# Fitting a nanobody to UPF0102 protein P255_00696

The nanobody covers a patch of UPF0102 protein P255_00696 where strands, loops and a short helical stretch present a mix of hydrophobic and polar side chains. All structures and binding effects here are computed, not measured, and could be mistaken.

Target: MKNSNAFGIWAEQLAQHYLQQQGFTLLAQCYCCRYGEIDLIMVNAEQLIFVEVKARASTTFGKASESISFNKQRKVIRTAEIFLLQHPAYQNFACRFDVICIQVQQQIAKMLQQDFSQLTYDLDWIEAAFTLD

Starting binder: EVQLLESGGGEVQPGGSLRLSCAASGFTFSDYIMSWYRQAPGKQREWVSVILTNGGAKYAESVKGRFTISRDNAKNTLYLQMSSLRAEDTAVYYCVRLLPGESLRHSDEYYYWGQGTLVTVKP

Co-folded model of the target and the binder:
């Protein structure tokens, strides 16, 4: 289970809602197989997208990186191939690998319960962040 | 209770046409991706067509240009218009509810199948 804390779950839900507003339908969340995991799988009439959600709180470490390591890219691609094998209905959509970066402006160390609705954030959607090669 | 009831199957001559219907109940039809699958005697089930909640559709290569999937969300009904039928189209055709529109962490595990309707294309 990847990043199961309340902040990570909130970030994935925020990304999901954003993409739904862009006309995508959710197919799966936290899709896992032995080769890896994909945070969101979404589809519209033209594209099937496999989405990695990256979220960071306000820190001095730096902004959320848009890049995905080569090893992570290979795991996501392999996992997407398994998804397509299991779900032939989606094999004829053009596939794309996207990243959504969420940078939160506040410290979250003392967030009460799971109510993150008061956060201010920047969301950056990087379409086609990497390719099958 | 979820229910998918196919109808419209039957016998037809090569080159003929049929329209399959699937009446859906027990769930919010407009929230679900719907699909047709088929199974010929002695063969595995194969995917035929899928339609998204907004009407976008895709087809298996073997039926492109001959079959049209559609949905009527007001009537909770899925359709498959089949034209230019061939002997190899003989199969039991299944209406299938795929992943929910509000997909959950378990959504890829939930395929709901109708009972099927037989289409026979006579030689």

Numbering is sequential along each chain, not by an antibody scheme. Each step makes replacements in the running best binder and is compared with it.

## Step 1: Lys58Tyr+Ser103Arg

Is binding worse or better with Lys58Tyr+Ser103Arg?

Prediction: Far worse.

Lys58 in CDR2 rests against target Asn92 and Phe93, while Ser103 in CDR3 grazes target Gln29. The variant cannot be placed reliably, and this pairing cannot tell us which replacement is responsible.

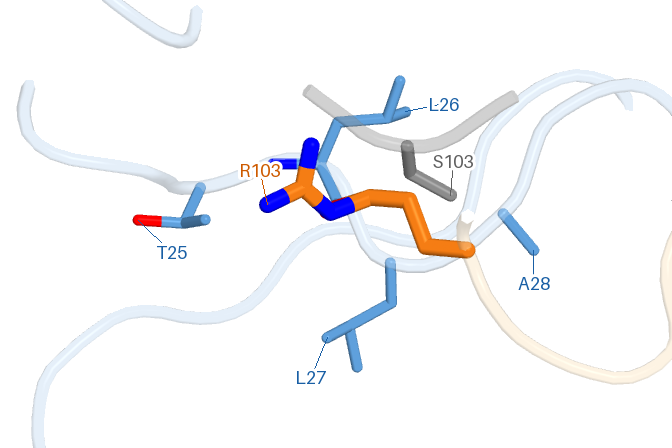
Ser103Arg near target Thr25 to Ala28, with the old side chain gray, the new one orange and target residues blue. Dashes in these pictures mark polar contacts in a single prediction; some don't hold up in repeat predictions, and the text doesn't count them.

## Step 2: Leu52Val+Ser107Val

Would Leu52Val+Ser107Val likely compromise the binder's hold?

Prediction: Yes, severely.

Leu52 in CDR2 nestles against target Val43, Asn44 and Phe93, whereas Ser107 in CDR3 has no lasting contact. No dependable complex emerges, and suspicion falls on the shorter side chain at 52.

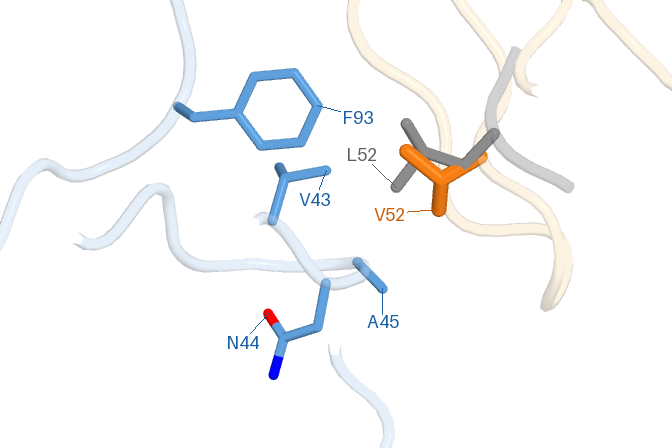
Leu52Val with target Val43, Asn44, Ala45 and Phe93.

## Step 3: Val50Trp

Is the binder worse after Val50Trp than the running best?

Prediction: Yes, it binds far worse.

Val50 in CDR2 meets target Ala89 in the helix. Tryptophan's double ring probably needs more room than this spot offers, and the variant's placement becomes uncertain.

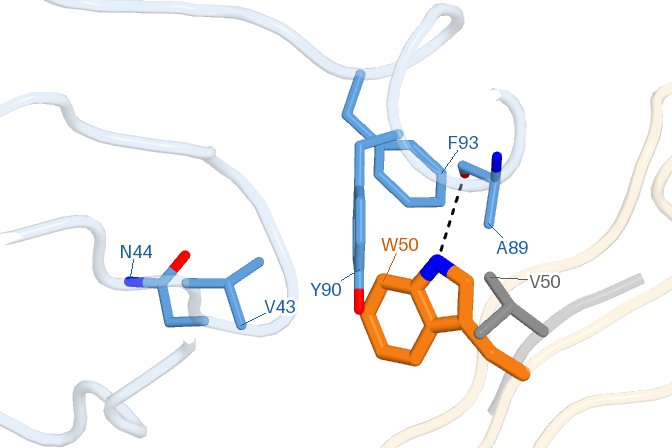
Val50Trp with target Val43, Ala89, Tyr90 and Phe93.

## Step 4: Leu99Pro

Does Leu99Pro reduce how well the binder holds on?

Prediction: No, the hold becomes firmer.

Leu99 in CDR3 leans on target Leu27 and Tyr90, yet proline keeps no regular contact. The contacts do not explain the gain; perhaps the loop settles better without leucine. Pro99 is carried forward.

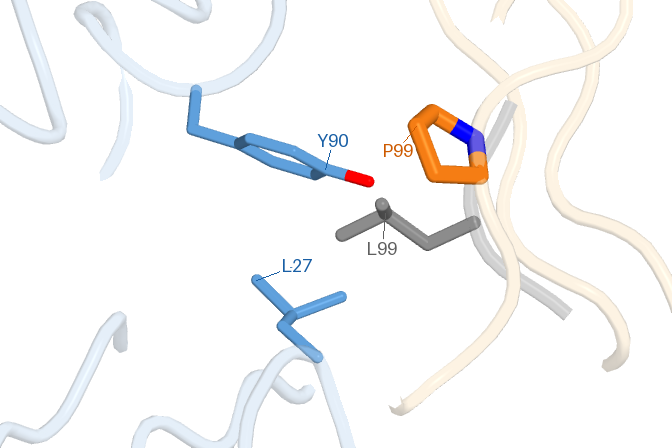
Leu99Pro with target Leu27 and Tyr90.

## Step 5: Leu52Val

Is Leu52Val a gain or a loss for binding?

Prediction: Seemingly a large loss.

Even alone, this replacement leaves no convincing complex. Valine is hydrophobic too, but shorter, and may not reach across target Val43, Asn44 and Phe93 as leucine does.

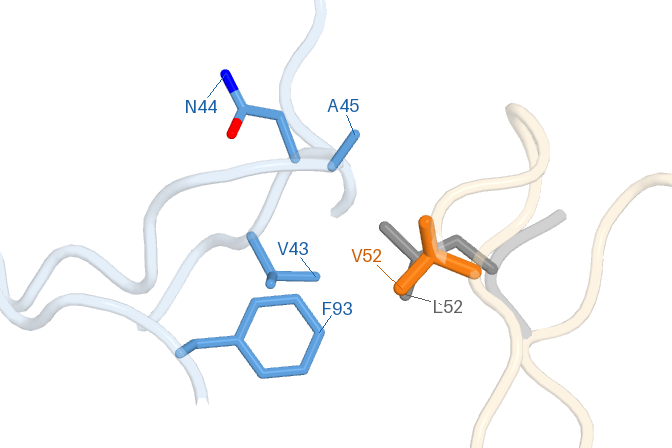
Leu52Val beside target Val43, Asn44, Ala45 and Phe93.

## Step 6: Lys58Tyr

Does Lys58Tyr improve binding?

Prediction: No, it makes binding much worse.

In the running best, Lys58 lies against target Phe93. With tyrosine, the binder has no clear docking position. A slender, flexible chain may fit where a broad ring cannot, which could also account for step 1.

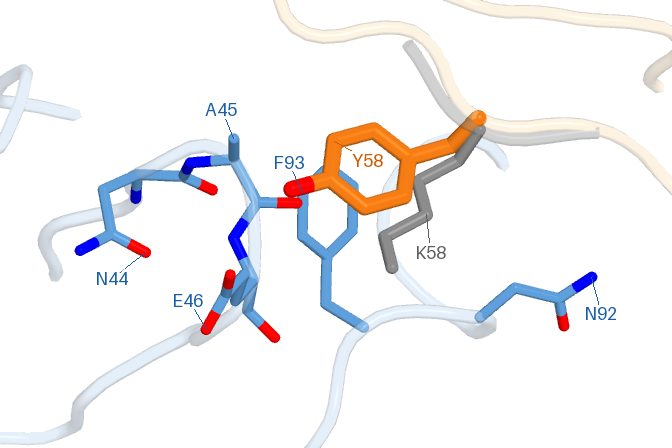
Lys58Tyr laid onto the earlier design's pose, near target Asn92 and Phe93.

## Step 7: Tyr59Ile

Is binding worse or better with Tyr59Ile?

Prediction: Neither; about unchanged.

This CDR2 position hydrogen-bonds to target Asn92 through its backbone, and isoleucine preserves that bond. The side chain therefore seems to matter little. The running best keeps Tyr59.

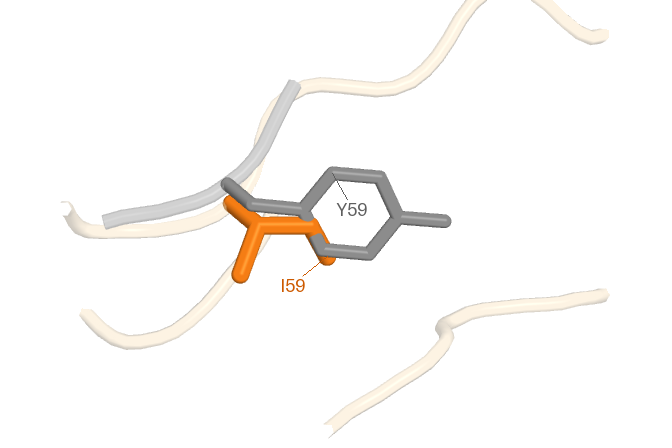
Tyr59Ile, with no target residue close enough to draw.

## Step 8: Leu52Asp+Thr53Ala

Would Leu52Asp+Thr53Ala likely compromise the hold?

Prediction: Yes, greatly.

Aspartate puts a charge where leucine met the target's hydrophobic Val43 and Phe93, and alanine trims a CDR2 neighbour that brushed target Thr25. No reliable complex results. Burying a charge is the likelier problem, though neither replacement is isolated.

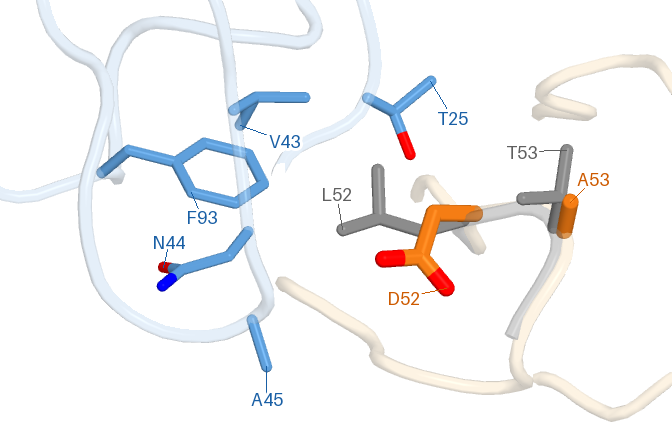
Leu52Asp+Thr53Ala laid onto the earlier design's pose, near target Thr25, Val43 and Phe93.

## Step 9: Lys58Asn+Leu98Ile

Is the binder worse after Lys58Asn+Leu98Ile than the running best?

Prediction: Yes, it binds worse.

Asn58 still touches target Phe93 and adds a hydrogen bond to the backbone of target Asn92. In CDR3, Ile98 meets target Tyr90 as leucine did. However, binder Ile33 loses target Tyr90, and binder Leu52 loses target Phe93. That lost packing may outweigh the new bond.

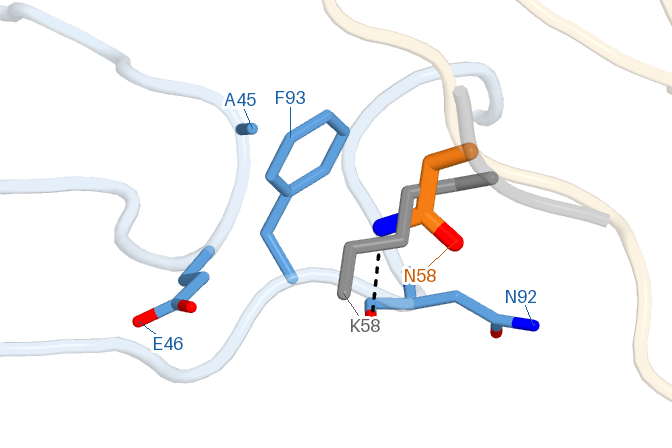
Lys58Asn with target Ala45, Glu46, Asn92 and Phe93.

## Step 10: Tyr111Leu

Does Tyr111Leu weaken the hold on the target?

Prediction: Yes, the hold is sharply reduced.

Tyr111 in CDR3 both presses against target His87 and hydrogen-bonds to it. Leucine has neither ring nor hydroxyl, which plausibly explains why the variant finds no trustworthy fit.

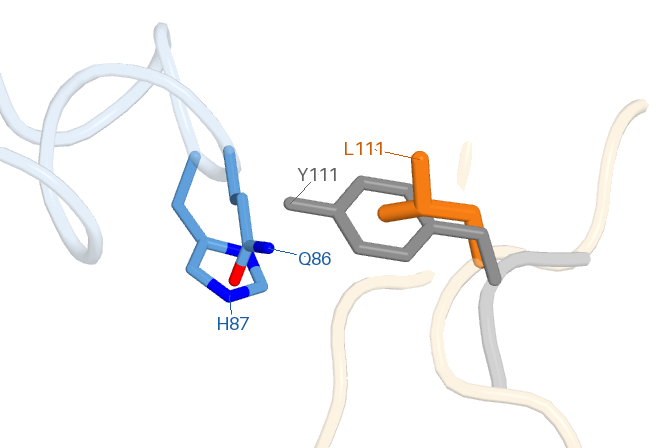
Tyr111Leu laid onto the earlier design's pose, near target Gln86 and His87.

## Step 11: Ile33Tyr

Would you call Ile33Tyr a gain or a loss for binding?

Prediction: Seemingly a heavy loss.

Ile33 in CDR1 sits against the ring of target Tyr90. The longer, more polar tyrosine may crowd this contact, and the binder's position is left in doubt.

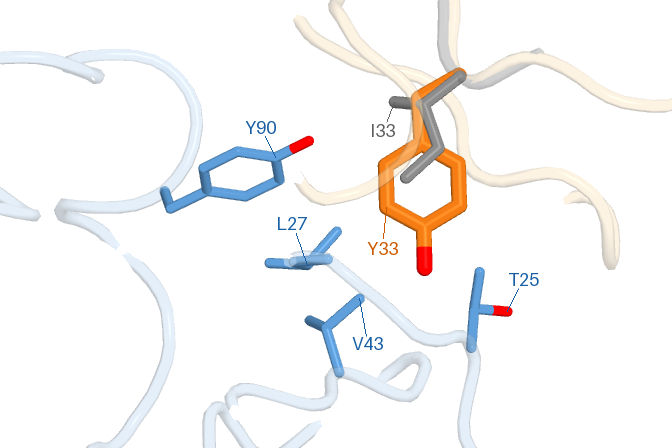
Ile33Tyr laid onto the earlier design's pose, near target Thr25, Leu27, Val43 and Tyr90.

## Step 12: Lys58Tyr+Leu104Tyr

Does Lys58Tyr+Leu104Tyr improve binding?

Prediction: No, binding is far worse.

Lys58 meets target Phe93, and Leu104 in CDR3 tucks against target Ala28, Phe83 and His87. The variant yields no credible complex. Lys58Tyr alone did likewise, so we learn only that Leu104Tyr does not rescue it.

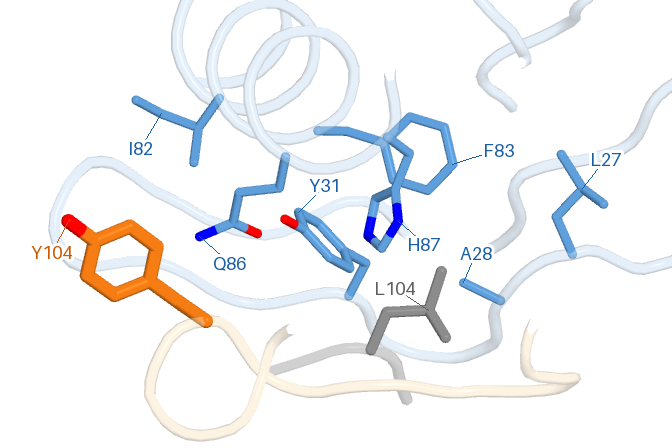
Leu104Tyr laid onto the earlier design's pose, near target Ala28, Phe83 and His87.

## Step 13: Glu102Arg+Ser103Arg

Is binding worse or better with Glu102Arg+Ser103Arg?

Prediction: Better.

In CDR3, Glu102 skimmed target Gln29, and Ser103 had no consistent partner. Now Arg102 lightly touches target Leu26 and Gln29, and Arg103 brushes target Gln29 and Cys30. Longer reach or added positive charge may help, but neither replacement can be credited alone. Both are carried forward.

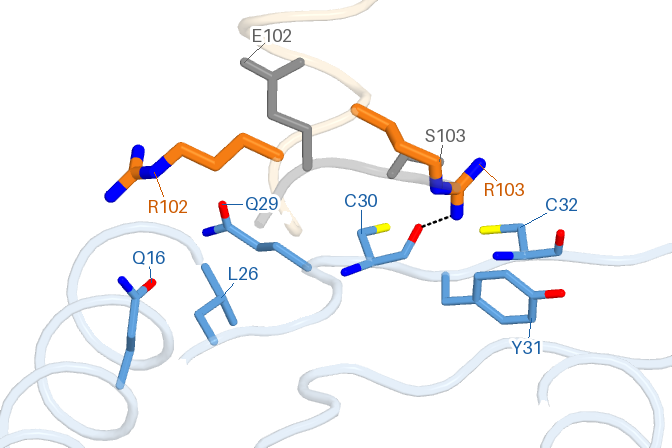
Glu102Arg+Ser103Arg with target Gln16, Leu26, Gln29 and Cys30.

## Step 14: Tyr110Trp

Would Tyr110Trp likely compromise the hold?

Prediction: Yes, it likely would.

Neither ring at this CDR3 position stays in touch with the target, so the contacts leave the loss unexplained. The larger ring might disturb the loop itself.

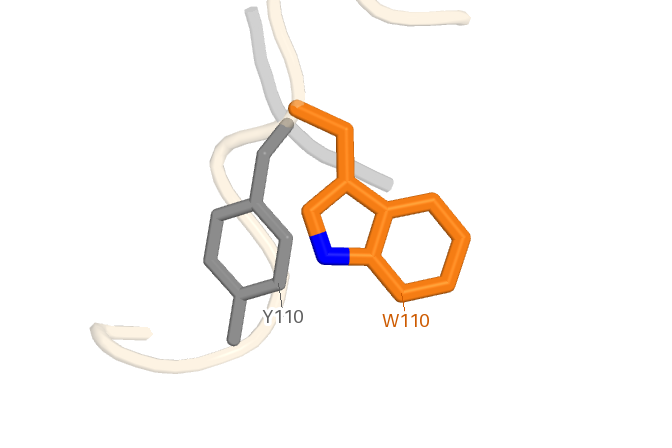
Tyr110Trp, with no target residue near enough to show.

## Step 15: Leu98Ile

Does Leu98Ile make a worse binder than the running best?

Prediction: Yes, a much worse one.

Leu98 rests on target Tyr90, and the variant has no well-defined placement. Isoleucine branches closer to the backbone, which may distort the local fit. It kept that contact in step 9, so its effect probably depends on the surrounding sequence.

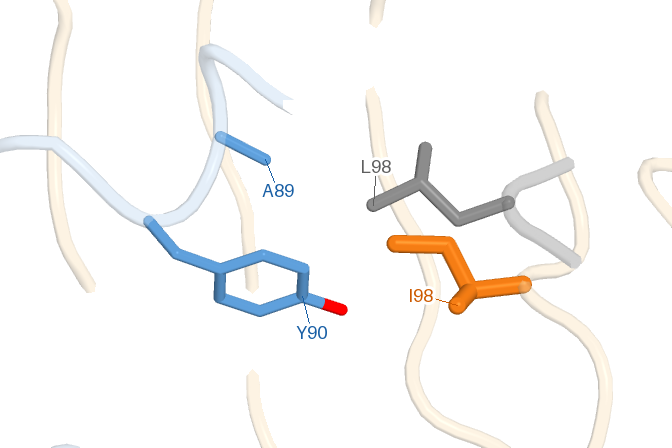
Leu98Ile with target Ala89 and Tyr90.

## Step 16: Gly56Leu

Does Gly56Leu reduce how well the binder holds on?

Prediction: Yes, drastically.

Gly56 in CDR2 just reaches target Ala45. Leucine could collide there or disfavor a backbone turn that glycine allows, and no reliable arrangement emerges.

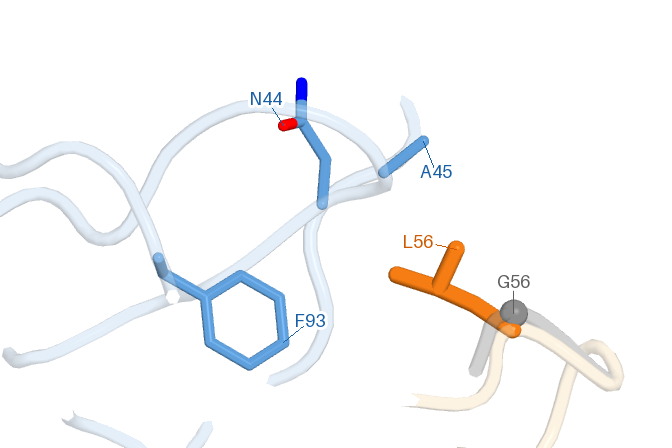
Gly56Leu with target Asn44, Ala45 and Phe93.

## Step 17: Pro99Asp

Is Pro99Asp a gain or a loss for binding?

Prediction: Seemingly a large gain.

Pro99 by now grazes target His87, while aspartate makes no persistent contact. New packing appears elsewhere: binder Ile33 with target Thr25, binder Lys58 with target Asn92, and binder Pro100 with target Leu26. The benefit thus seems indirect, perhaps through the shape of CDR3. Asp99 is kept.

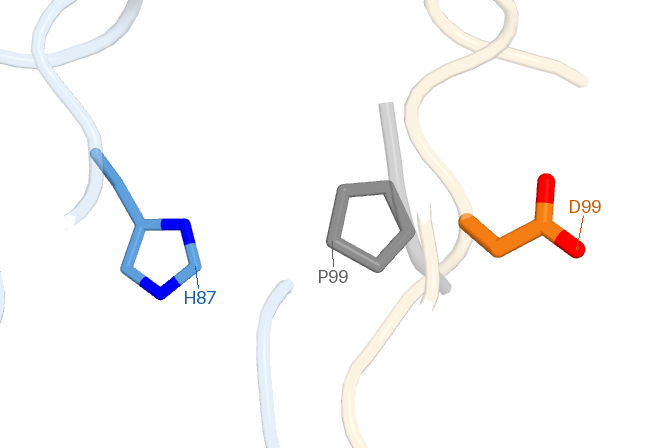
Pro99Asp with target His87.

## The resulting design

The overall best carries Leu99Asp+Glu102Arg+Ser103Arg relative to the start. It is predicted to bind far better, with a confidently modelled interface.

Final binder: EVQLLESGGGEVQPGGSLRLSCAASGFTFSDYIMSWYRQAPGKQREWVSVILTNGGAKYAESVKGRFTISRDNAKNTLYLQMSSLRAEDTAVYYCVRLDPGRRLRHSDEYYYWGQGTLVTVKP

Here binder Arg103 forms a salt bridge with target Glu12, lies against target Ile9 and Cys30, and makes a backbone hydrogen bond to target Gln29. Binder Gly101 bonds backbone to backbone with target Leu27 and Gln29, and binder Tyr110 now meets target His87.

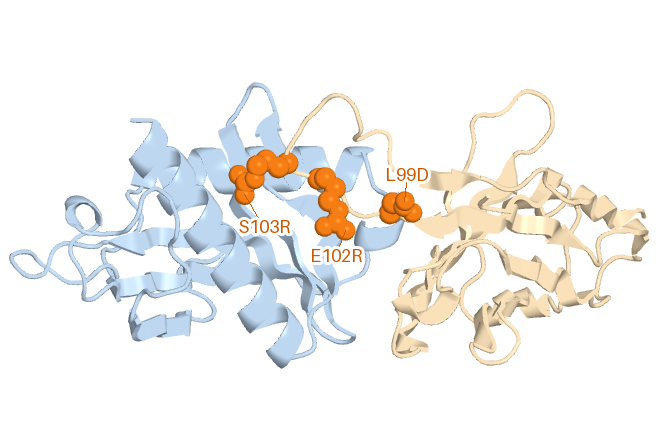
The final complex, with the target pale blue, the binder pale orange and the Leu99Asp+Glu102Arg+Ser103Arg side chains as orange spheres.

## What this target wants from a binder

The predictions favor closely fitted aliphatic side chains against target Ala89, Tyr90 and Phe93, supplied by binder Ile33, Val50, Leu52 and Leu98, with the unvaried framework Trp47 alongside. They also favor a flexible Lys58, a tiny Gly56, and the ring and hydroxyl of Tyr111 facing target His87. In CDR3, they prefer aspartate to proline or leucine at 99, and the arginine pair at 102 and 103, the latter reaching target Glu12. Binder position 59 acts through its backbone and tolerates isoleucine.

They disfavor added bulk at binder positions 33, 50, 56, 58 and 110, a shorter or probably a charged side chain at 52, isoleucine at 98, and leucine at 111.